Scientist: The target is a virion structural protein, or possibly one domain of it, and the binder is a nanobody.

The target sequence is: MTFSVSKYKEKAPQIEAVEFRDMADAGLLANFAKAESFNAHVPNGELTLFLTASRFITLSVSDVLIKNGEEVSVMKGEDFYKQYEPA

The starting binder is: QLQLVESGGGLVQAGGSLRLSCTASGSTYAMGWFRQGPGKEREFVASIIIRYGLTYYVDSVKGRFTISRDNAKNTLYLQMNSLKSEDTAVYYCAANESKYQINFLHWGKGTRVTVSS

A model of the two together, with the target as the first chain:
Amino acid sequence: MTFSVSKYKEKAPQIEAVEFRDMADAGLLANFAKAESFNAHVPNGELTLFLTASRFITLSVSDVLIKNGEEVSVMKGEDFYKQYEPA
Amino acid sequence: QLQLVESGGGLVQAGGSLRLSCTASGSTYAMGWFRQGPGKEREFVASIIIRYGLTYYVDSVKGRFTISRDNAKNTLYLQMNSLKSEDTAVYYCAANESKYQINFLHWGKGTRVTVSS
Repeated sequence: MTFSVSKYKEKAPQIEAVEFRDMADAGLLANFAKAESFNAHVPNGELTLFLTASRFITLSVSDVLIKNGEEVSVMKGEDFYKQYEPA
Repeated sequence: QLQLVESGGGLVQAGGSLRLSCTASGSTYAMGWFRQGPGKEREFVASIIIRYGLTYYVDSVKGRFTISRDNAKNTLYLQMNSLKSEDTAVYYCAANESKYQINFLHWGKGTRVTVSS
């Protein structure tokens, strides 16, 4: 067996994400997040997803919903696209 | 840093009532109450999303507890009626400053509620 030194790079973490673009997608966003329920605040263009009774997030149109394994989070779209690229 | 100060805890007989207060030092998006009974893990009790007045309760307190808020005083309340011995716990106020925060990040030091039979 020949001794060798090889270069490796750490694997980049991969996440799943979906942009909130239309209130019509509220149910799909809830399913993506595995939310127990949601409330749509149509006049404000906001959507609250209830992951549990005590864990919830509110999204505005153009926000990006992020899932990393079982962890769910949200970012403004402009910040998300500066930080992440398609895999 | 956002500070939360609870008050209103005490000793009360079963069937009685008590109102807890929590004053926040700054802006909040959502607030809630949690409790930790003797030998138990901390559990969710009730929450409110302030902008929408949207409230949620754990099943064991529905119909007995009411969460509310005085926006002018930046103060959260928990009205506890028909108290039972199993409601005995340290009650914690919790808050988020932003709609983007999924978990409550700010916590008070707690106020003790003891329900005697």

Where do they meet?

Colleague: Mostly along the target's strands, around its Arg55, Phe56, Ile57 and Thr58, with its acidic Glu46 and Asp63 also involved. Numbering is sequential along each chain, with no antibody scheme. Every structure and change in binding here is computed rather than measured.

Scientist: The binder's Tyr100 hydrogen-bonds to target Asp63 and rests against it and Val74. Is the Tyr100Arg mutant better, worse or a tie?

Colleague: Better, by prediction, so it becomes the current lead. Arg100 forms a salt bridge with target Asp63 and touches Val74 and Lys76. The charge pairing probably outweighs both the nearby positive Lys76 and the loss of a backbone hydrogen bond between binder Ile102 and target Phe56.

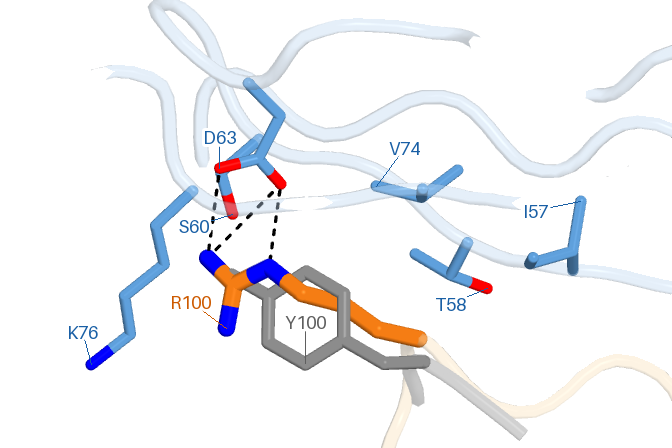
Tyr100Arg, with the old side chain gray, the new one orange, and target residues including Asp63, Val74 and Lys76 blue. Throughout, dashed lines are the polar contacts of just the one model drawn; only those that persist from model to model count as bonds in the text.

Scientist: Take Ser47Met, Arg51Gly, Lys99Gly and Arg100Ile together. Ser47 grazes target Ala53 and Phe56, Arg51 and Lys99 pair with target Glu46, and Arg100 with target Asp63. Weaker or stronger?

Colleague: Far weaker in the prediction, with no reliable bound arrangement. Removing those salt bridges is a likely cause, though no single substitution can be blamed.

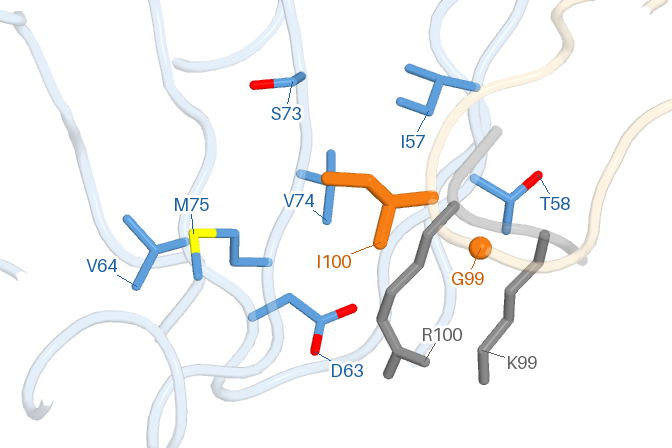
Arg100Ile and Lys99Gly, overlaid on the earlier pose near target Thr58, Asp63 and Val74.

Scientist: Binder Asn103 hydrogen-bonds to target Arg55. Does Asn103Arg strengthen binding?

Colleague: No, predicted binding gets weaker. Arg103 finds no lasting contact, plausibly because it and the target's arginine repel each other.

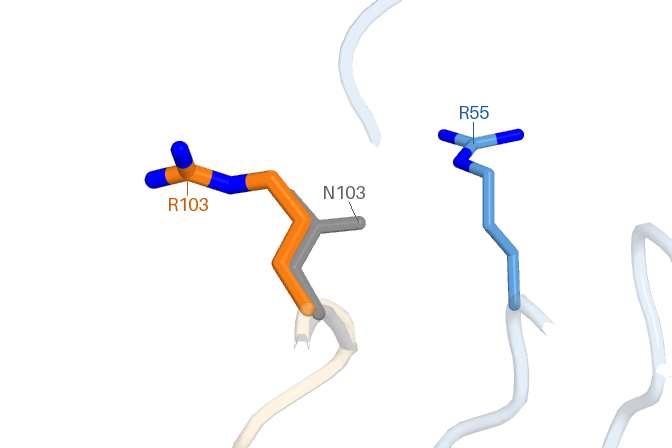
Asn103Arg beside target Arg55.

Scientist: Binder Tyr29 touches and hydrogen-bonds to target Thr58, and Asn103 still meets target Arg55. Tell me what Tyr29Trp with Asn103Asp does to affinity.

Colleague: It raises the predicted affinity, and both substitutions carry forward. Trp29 lies against target Thr58 without the hydrogen bond, while Asp103 forms a salt bridge with target Arg55. An acid suiting that spot fits the setback with arginine, but the tryptophan may contribute too.

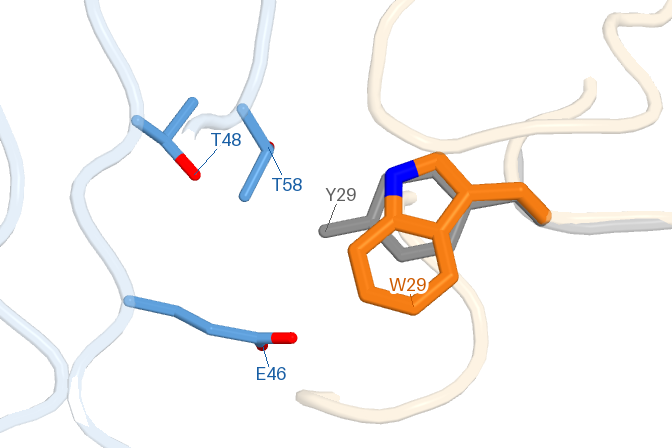
Tyr29Trp with target Glu46, Thr48 and Thr58.

Scientist: Trp29Ser and Arg100Gln replace the ring on target Thr58 and the charge paired with target Asp63. True or false: this mutant binds less tightly than the current lead.

Colleague: True, it is predicted to bind far less tightly, and no dependable pose emerges. Lost packing, lost charge or both could be responsible.

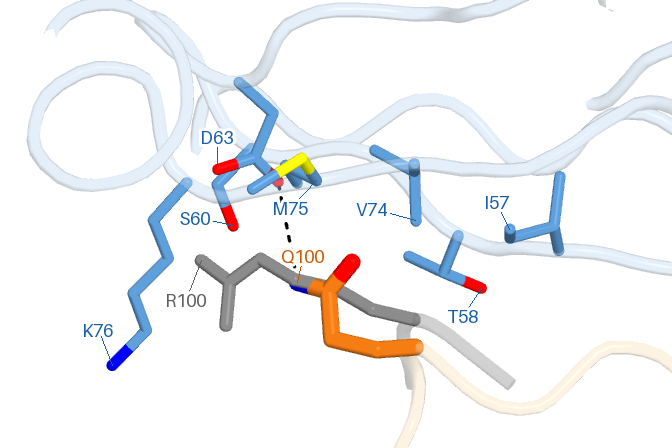
Arg100Gln with target Asp63, Val74 and Lys76.

Scientist: In the current lead, Ser47 sits against target Phe56. How would you tag Ser47Asp: better, worse or tie?

Colleague: Worse, by a large computed margin, and the binder cannot be placed with confidence. Burying a charge beside an aromatic ring is probably costly, and space may be tight.

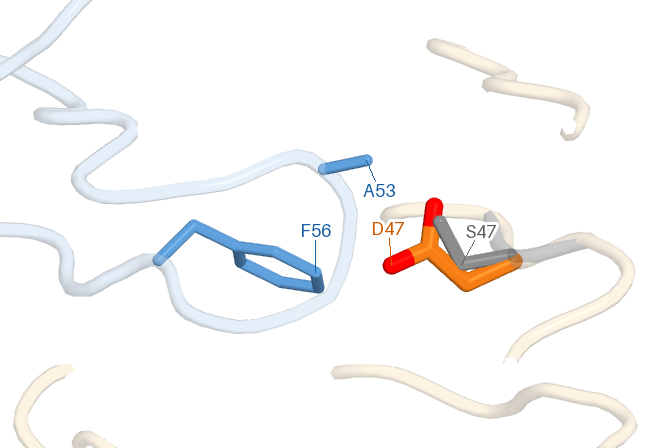
Ser47Asp, overlaid on the earlier pose near target Ala53 and Phe56.

Scientist: Consider Trp29Leu, Ala30Phe, Tyr52Lys and Ile102Asp. Trp29 touches target Thr58, Ala30 target Phe56, and Tyr52 target His41, Asn44 and Glu46. Ile102 nestles among target Leu51, Arg55, Ile57 and Val72. Is this binder weaker or stronger?

Colleague: Much weaker, as modelled, with no trustworthy complex. An acid in that largely hydrophobic patch looks unfavorable, as does bulk at binder position 30, but their effects are not separated from the others.

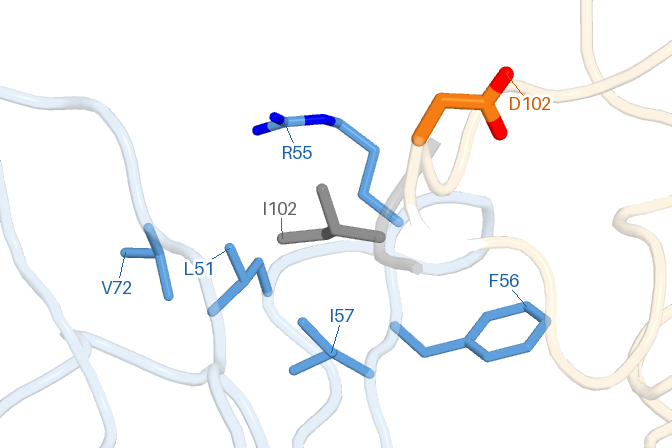
Ile102Asp, overlaid on the earlier pose among target Leu51, Arg55, Ile57 and Val72.

Scientist: Binder Tyr52 leans on target His41 and hydrogen-bonds to Asn44 and Glu46, while binder Asp103 pairs with target Arg55. Do Tyr52Ile and Asp103Glu together strengthen binding?

Colleague: No, binding is expected to weaken. Glu103 keeps the salt bridge, and Ile52 still touches target His41 but makes no hydrogen bonds. Losing the tyrosine hydroxyl seems the likelier cause, although the longer acid could matter.

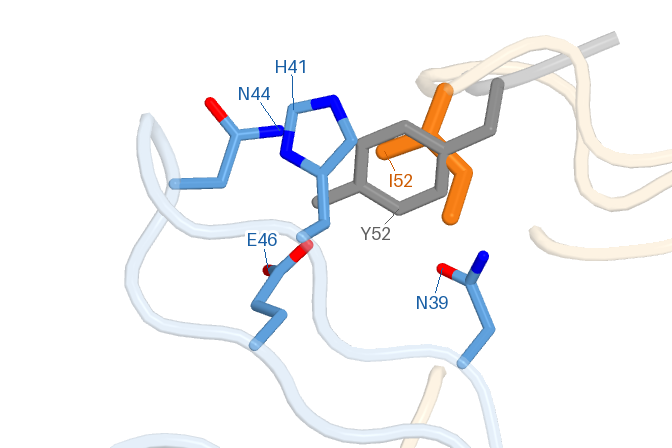
Tyr52Ile with target His41, Asn44 and Glu46.

Scientist: The binder's Tyr56 contacts target Ala53. What does Tyr56Phe do to affinity?

Colleague: It leaves predicted affinity about unchanged, so tyrosine stays. The new ring touches target Phe50 instead, and the tie suggests that this hydroxyl adds little.

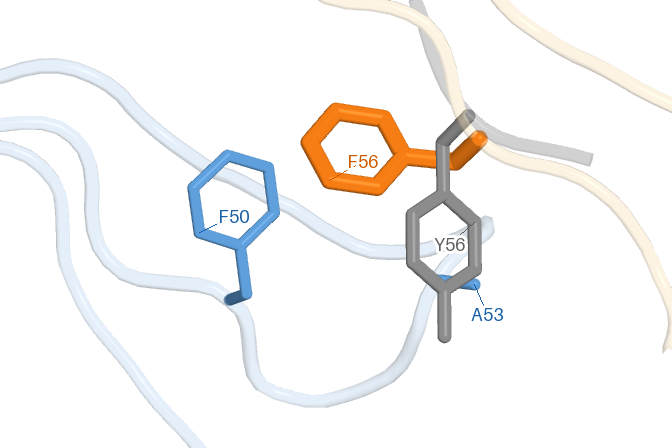
Binder Tyr56Phe with target Phe50 and Ala53.

Scientist: Binder Asn96 has no consistent contact with the target. True or false: Asn96Lys binds less tightly than the current lead.

Colleague: False; it is computed to bind more tightly and is kept. Lys96 lies against target Phe56 and hydrogen-bonds to its backbone, presumably because lysine reaches farther than asparagine. Binder Phe104 also gains contact with target Ser54, while binder Tyr52 loses its hydrogen bond to target Asn44.

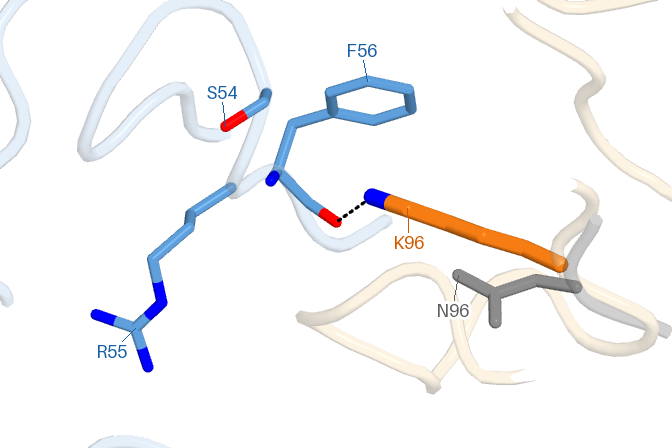
Asn96Lys with target Ser54, Arg55 and Phe56.

Scientist: Binder Arg51 forms a salt bridge with target Glu46. Better, worse or tie for Arg51Lys?

Colleague: A predicted tie, so the current lead stands. Lysine keeps the bridge, suggesting that either positive side chain serves.

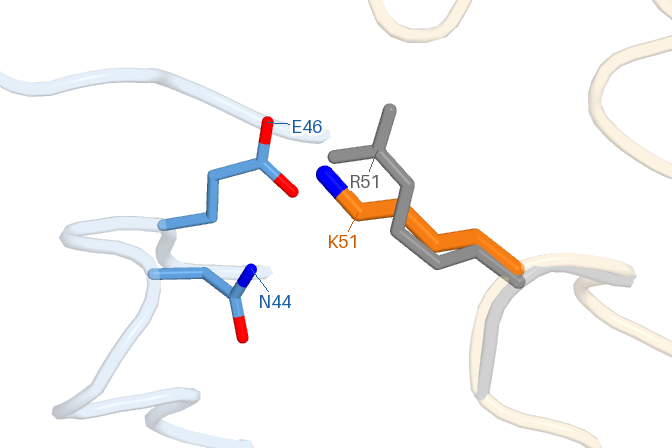
Arg51Lys with target Asn44 and Glu46.

Scientist: Now Arg51Lys comes with Gly53Asp, Ser98Asp and Gln101Gly. Arg51 pairs with target Glu46, Gly53 and Ser98 have no regular target partners, and Gln101 only brushes target Phe56 and Ile57. Weaker or stronger?

Colleague: Stronger in the prediction, and all four join the current lead. Lys51 keeps its bridge, neither aspartate steadily engages the target, and Gly101 remains peripheral. Binder Arg100 regains packing against target Asp63 that it lost when Lys96 arrived, but the contacts don't really explain the gain.

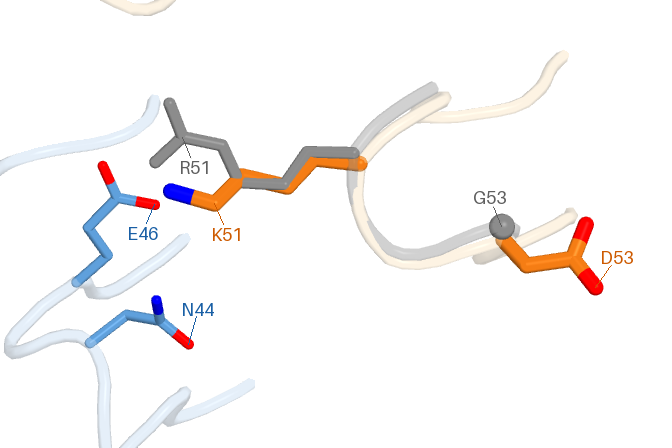
Arg51Lys and Gly53Asp with target Asn44 and Glu46.

Scientist: Binder Trp29 meets target Thr58, Lys96 holds target Phe56, Gly101 skims target Phe56 and Ile57, and Asp103 pairs with target Arg55. Does combining Trp29His, Lys96Arg, Gly101Gln and Asp103Asn strengthen binding?

Colleague: No, modelled binding gets far weaker. Arg96 and Gln101 preserve their predecessors' contacts, but His29 and Asn103 hardly reach their partners. The backbone hydrogen bond between binder Ile102 and target Phe56, present again in the current lead, also goes. These losses probably add up, in unknown shares.

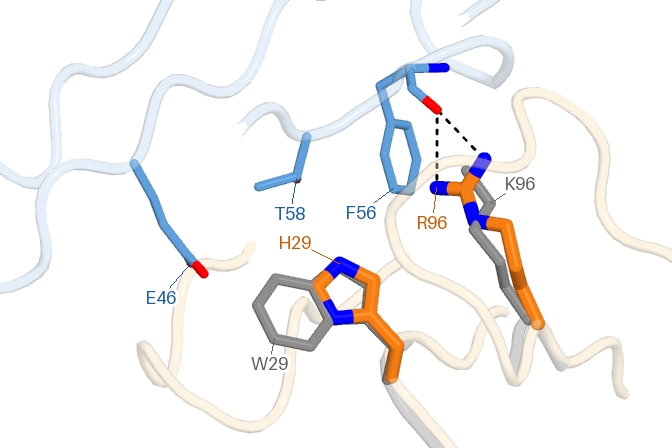
Lys96Arg and Trp29His with target Glu46, Phe56 and Thr58.

Scientist: Binder Ala30 rests on target Phe56. Tell me what Ala30Met does to affinity.

Colleague: It sharply lowers the predicted affinity. Met30 still touches that ring, and binder Tyr56 now does too, but binder Ile49 and Phe104 lose it, and binder Ile102 loses its backbone hydrogen bond. The longer side chain seems to crowd a snug pocket.

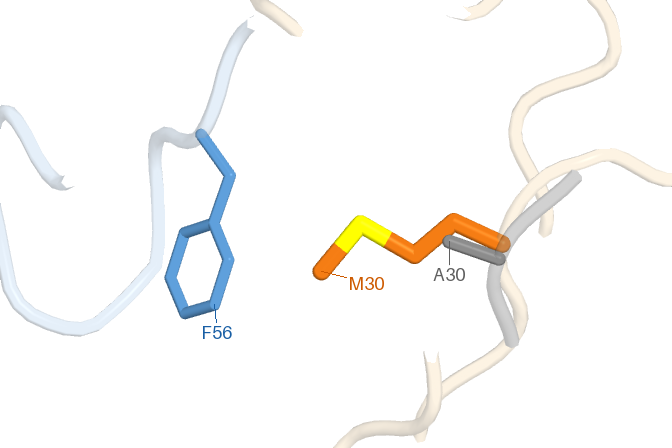
Ala30Met beside target Phe56.

Scientist: Take Trp29Phe, Asp53Gly, Glu97Thr and Leu105Thr. Of the old residues, only Trp29 has a steady partner, target Thr58. True or false: this mutant binds less tightly than the current lead.

Colleague: False; computed binding is roughly equal, and the substitutions are not kept. Phe29 still covers target Thr58, so another large hydrophobic ring may suffice. The other three remain without steady contacts and look tolerant, though opposing effects could cancel.

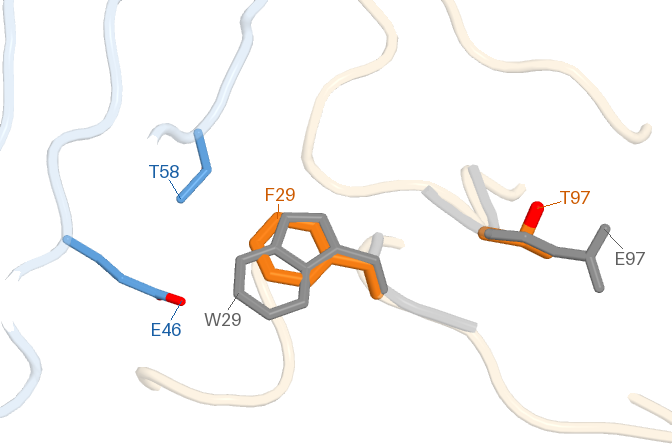
Trp29Phe and Glu97Thr with target Glu46 and Thr58.

Scientist: Binder Ala30 and, faintly, Ser47 touch target Phe56. Binder Lys99 engages target Glu46, Thr58 and Ser60, and binder Asp103 pairs with target Arg55. Is Ala30Asp with Ser47Ile, Lys99Ile and Asp103Val better, worse or a tie?

Colleague: Far worse, by prediction, with no convincing way to dock. Lost salt bridges, along with new charge and bulk beside target Phe56, could all contribute.

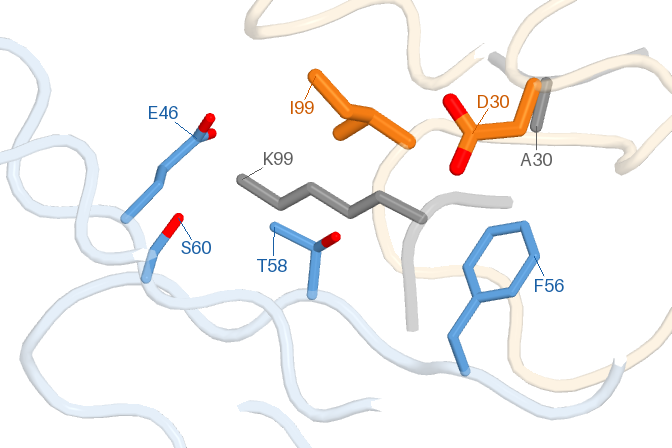
Lys99Ile and Ala30Asp, overlaid on the earlier pose near target Glu46, Phe56, Thr58 and Ser60.

Scientist: Which design comes out best overall?

Colleague: The one carrying Tyr29Trp, Arg51Lys, Gly53Asp, Asn96Lys, Ser98Asp, Tyr100Arg, Gln101Gly and Asn103Asp. It is predicted to bind far better than the starting binder, with a confidently modelled interface.

Its sequence is: QLQLVESGGGLVQAGGSLRLSCTASGSTWAMGWFRQGPGKEREFVASIIIKYDLTYYVDSVKGRFTISRDNAKNTLYLQMNSLKSEDTAVYYCAAKEDKRGIDFLHWGKGTRVTVSS

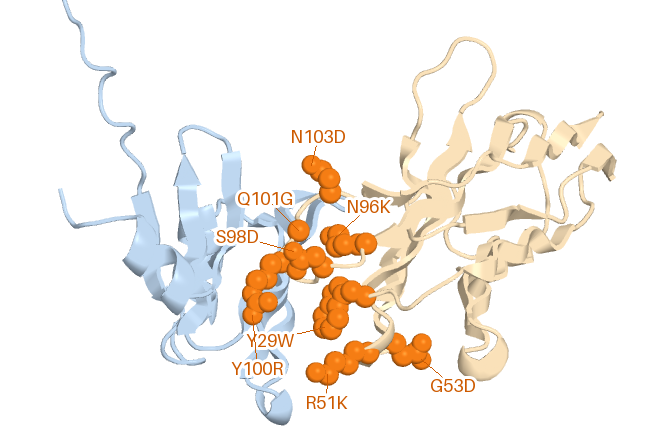
The final complex, with the target pale blue, the binder pale orange and side chains that differ from the start as orange spheres.

Scientist: So what does this target want from a binder?

Colleague: The predictions favor a close fit around target Phe56. On the binder, that means a small Ala30 and Ser47, hydrophobic Ile49 and Phe104, and a Lys96 long enough to reach the target's backbone. Binder Ile102 supplies a hydrophobic side chain for the patch at target Leu51 and Ile57.

They also favor matched charges: lysine or arginine at binder position 51 and lysine at 99 for target Glu46, arginine at 100 for target Asp63, and aspartate at 103 for target Arg55. A large aromatic ring at binder position 29 and a hydrogen-bonding tyrosine at 52 look useful, although those positions, like 99 and 102, change only in combinations.

The predictions argue against bulk at binder position 30, an acid at 47 and a positive charge at 103. Less directly, they also warn against putting a charge at 102 or stripping away the salt bridges.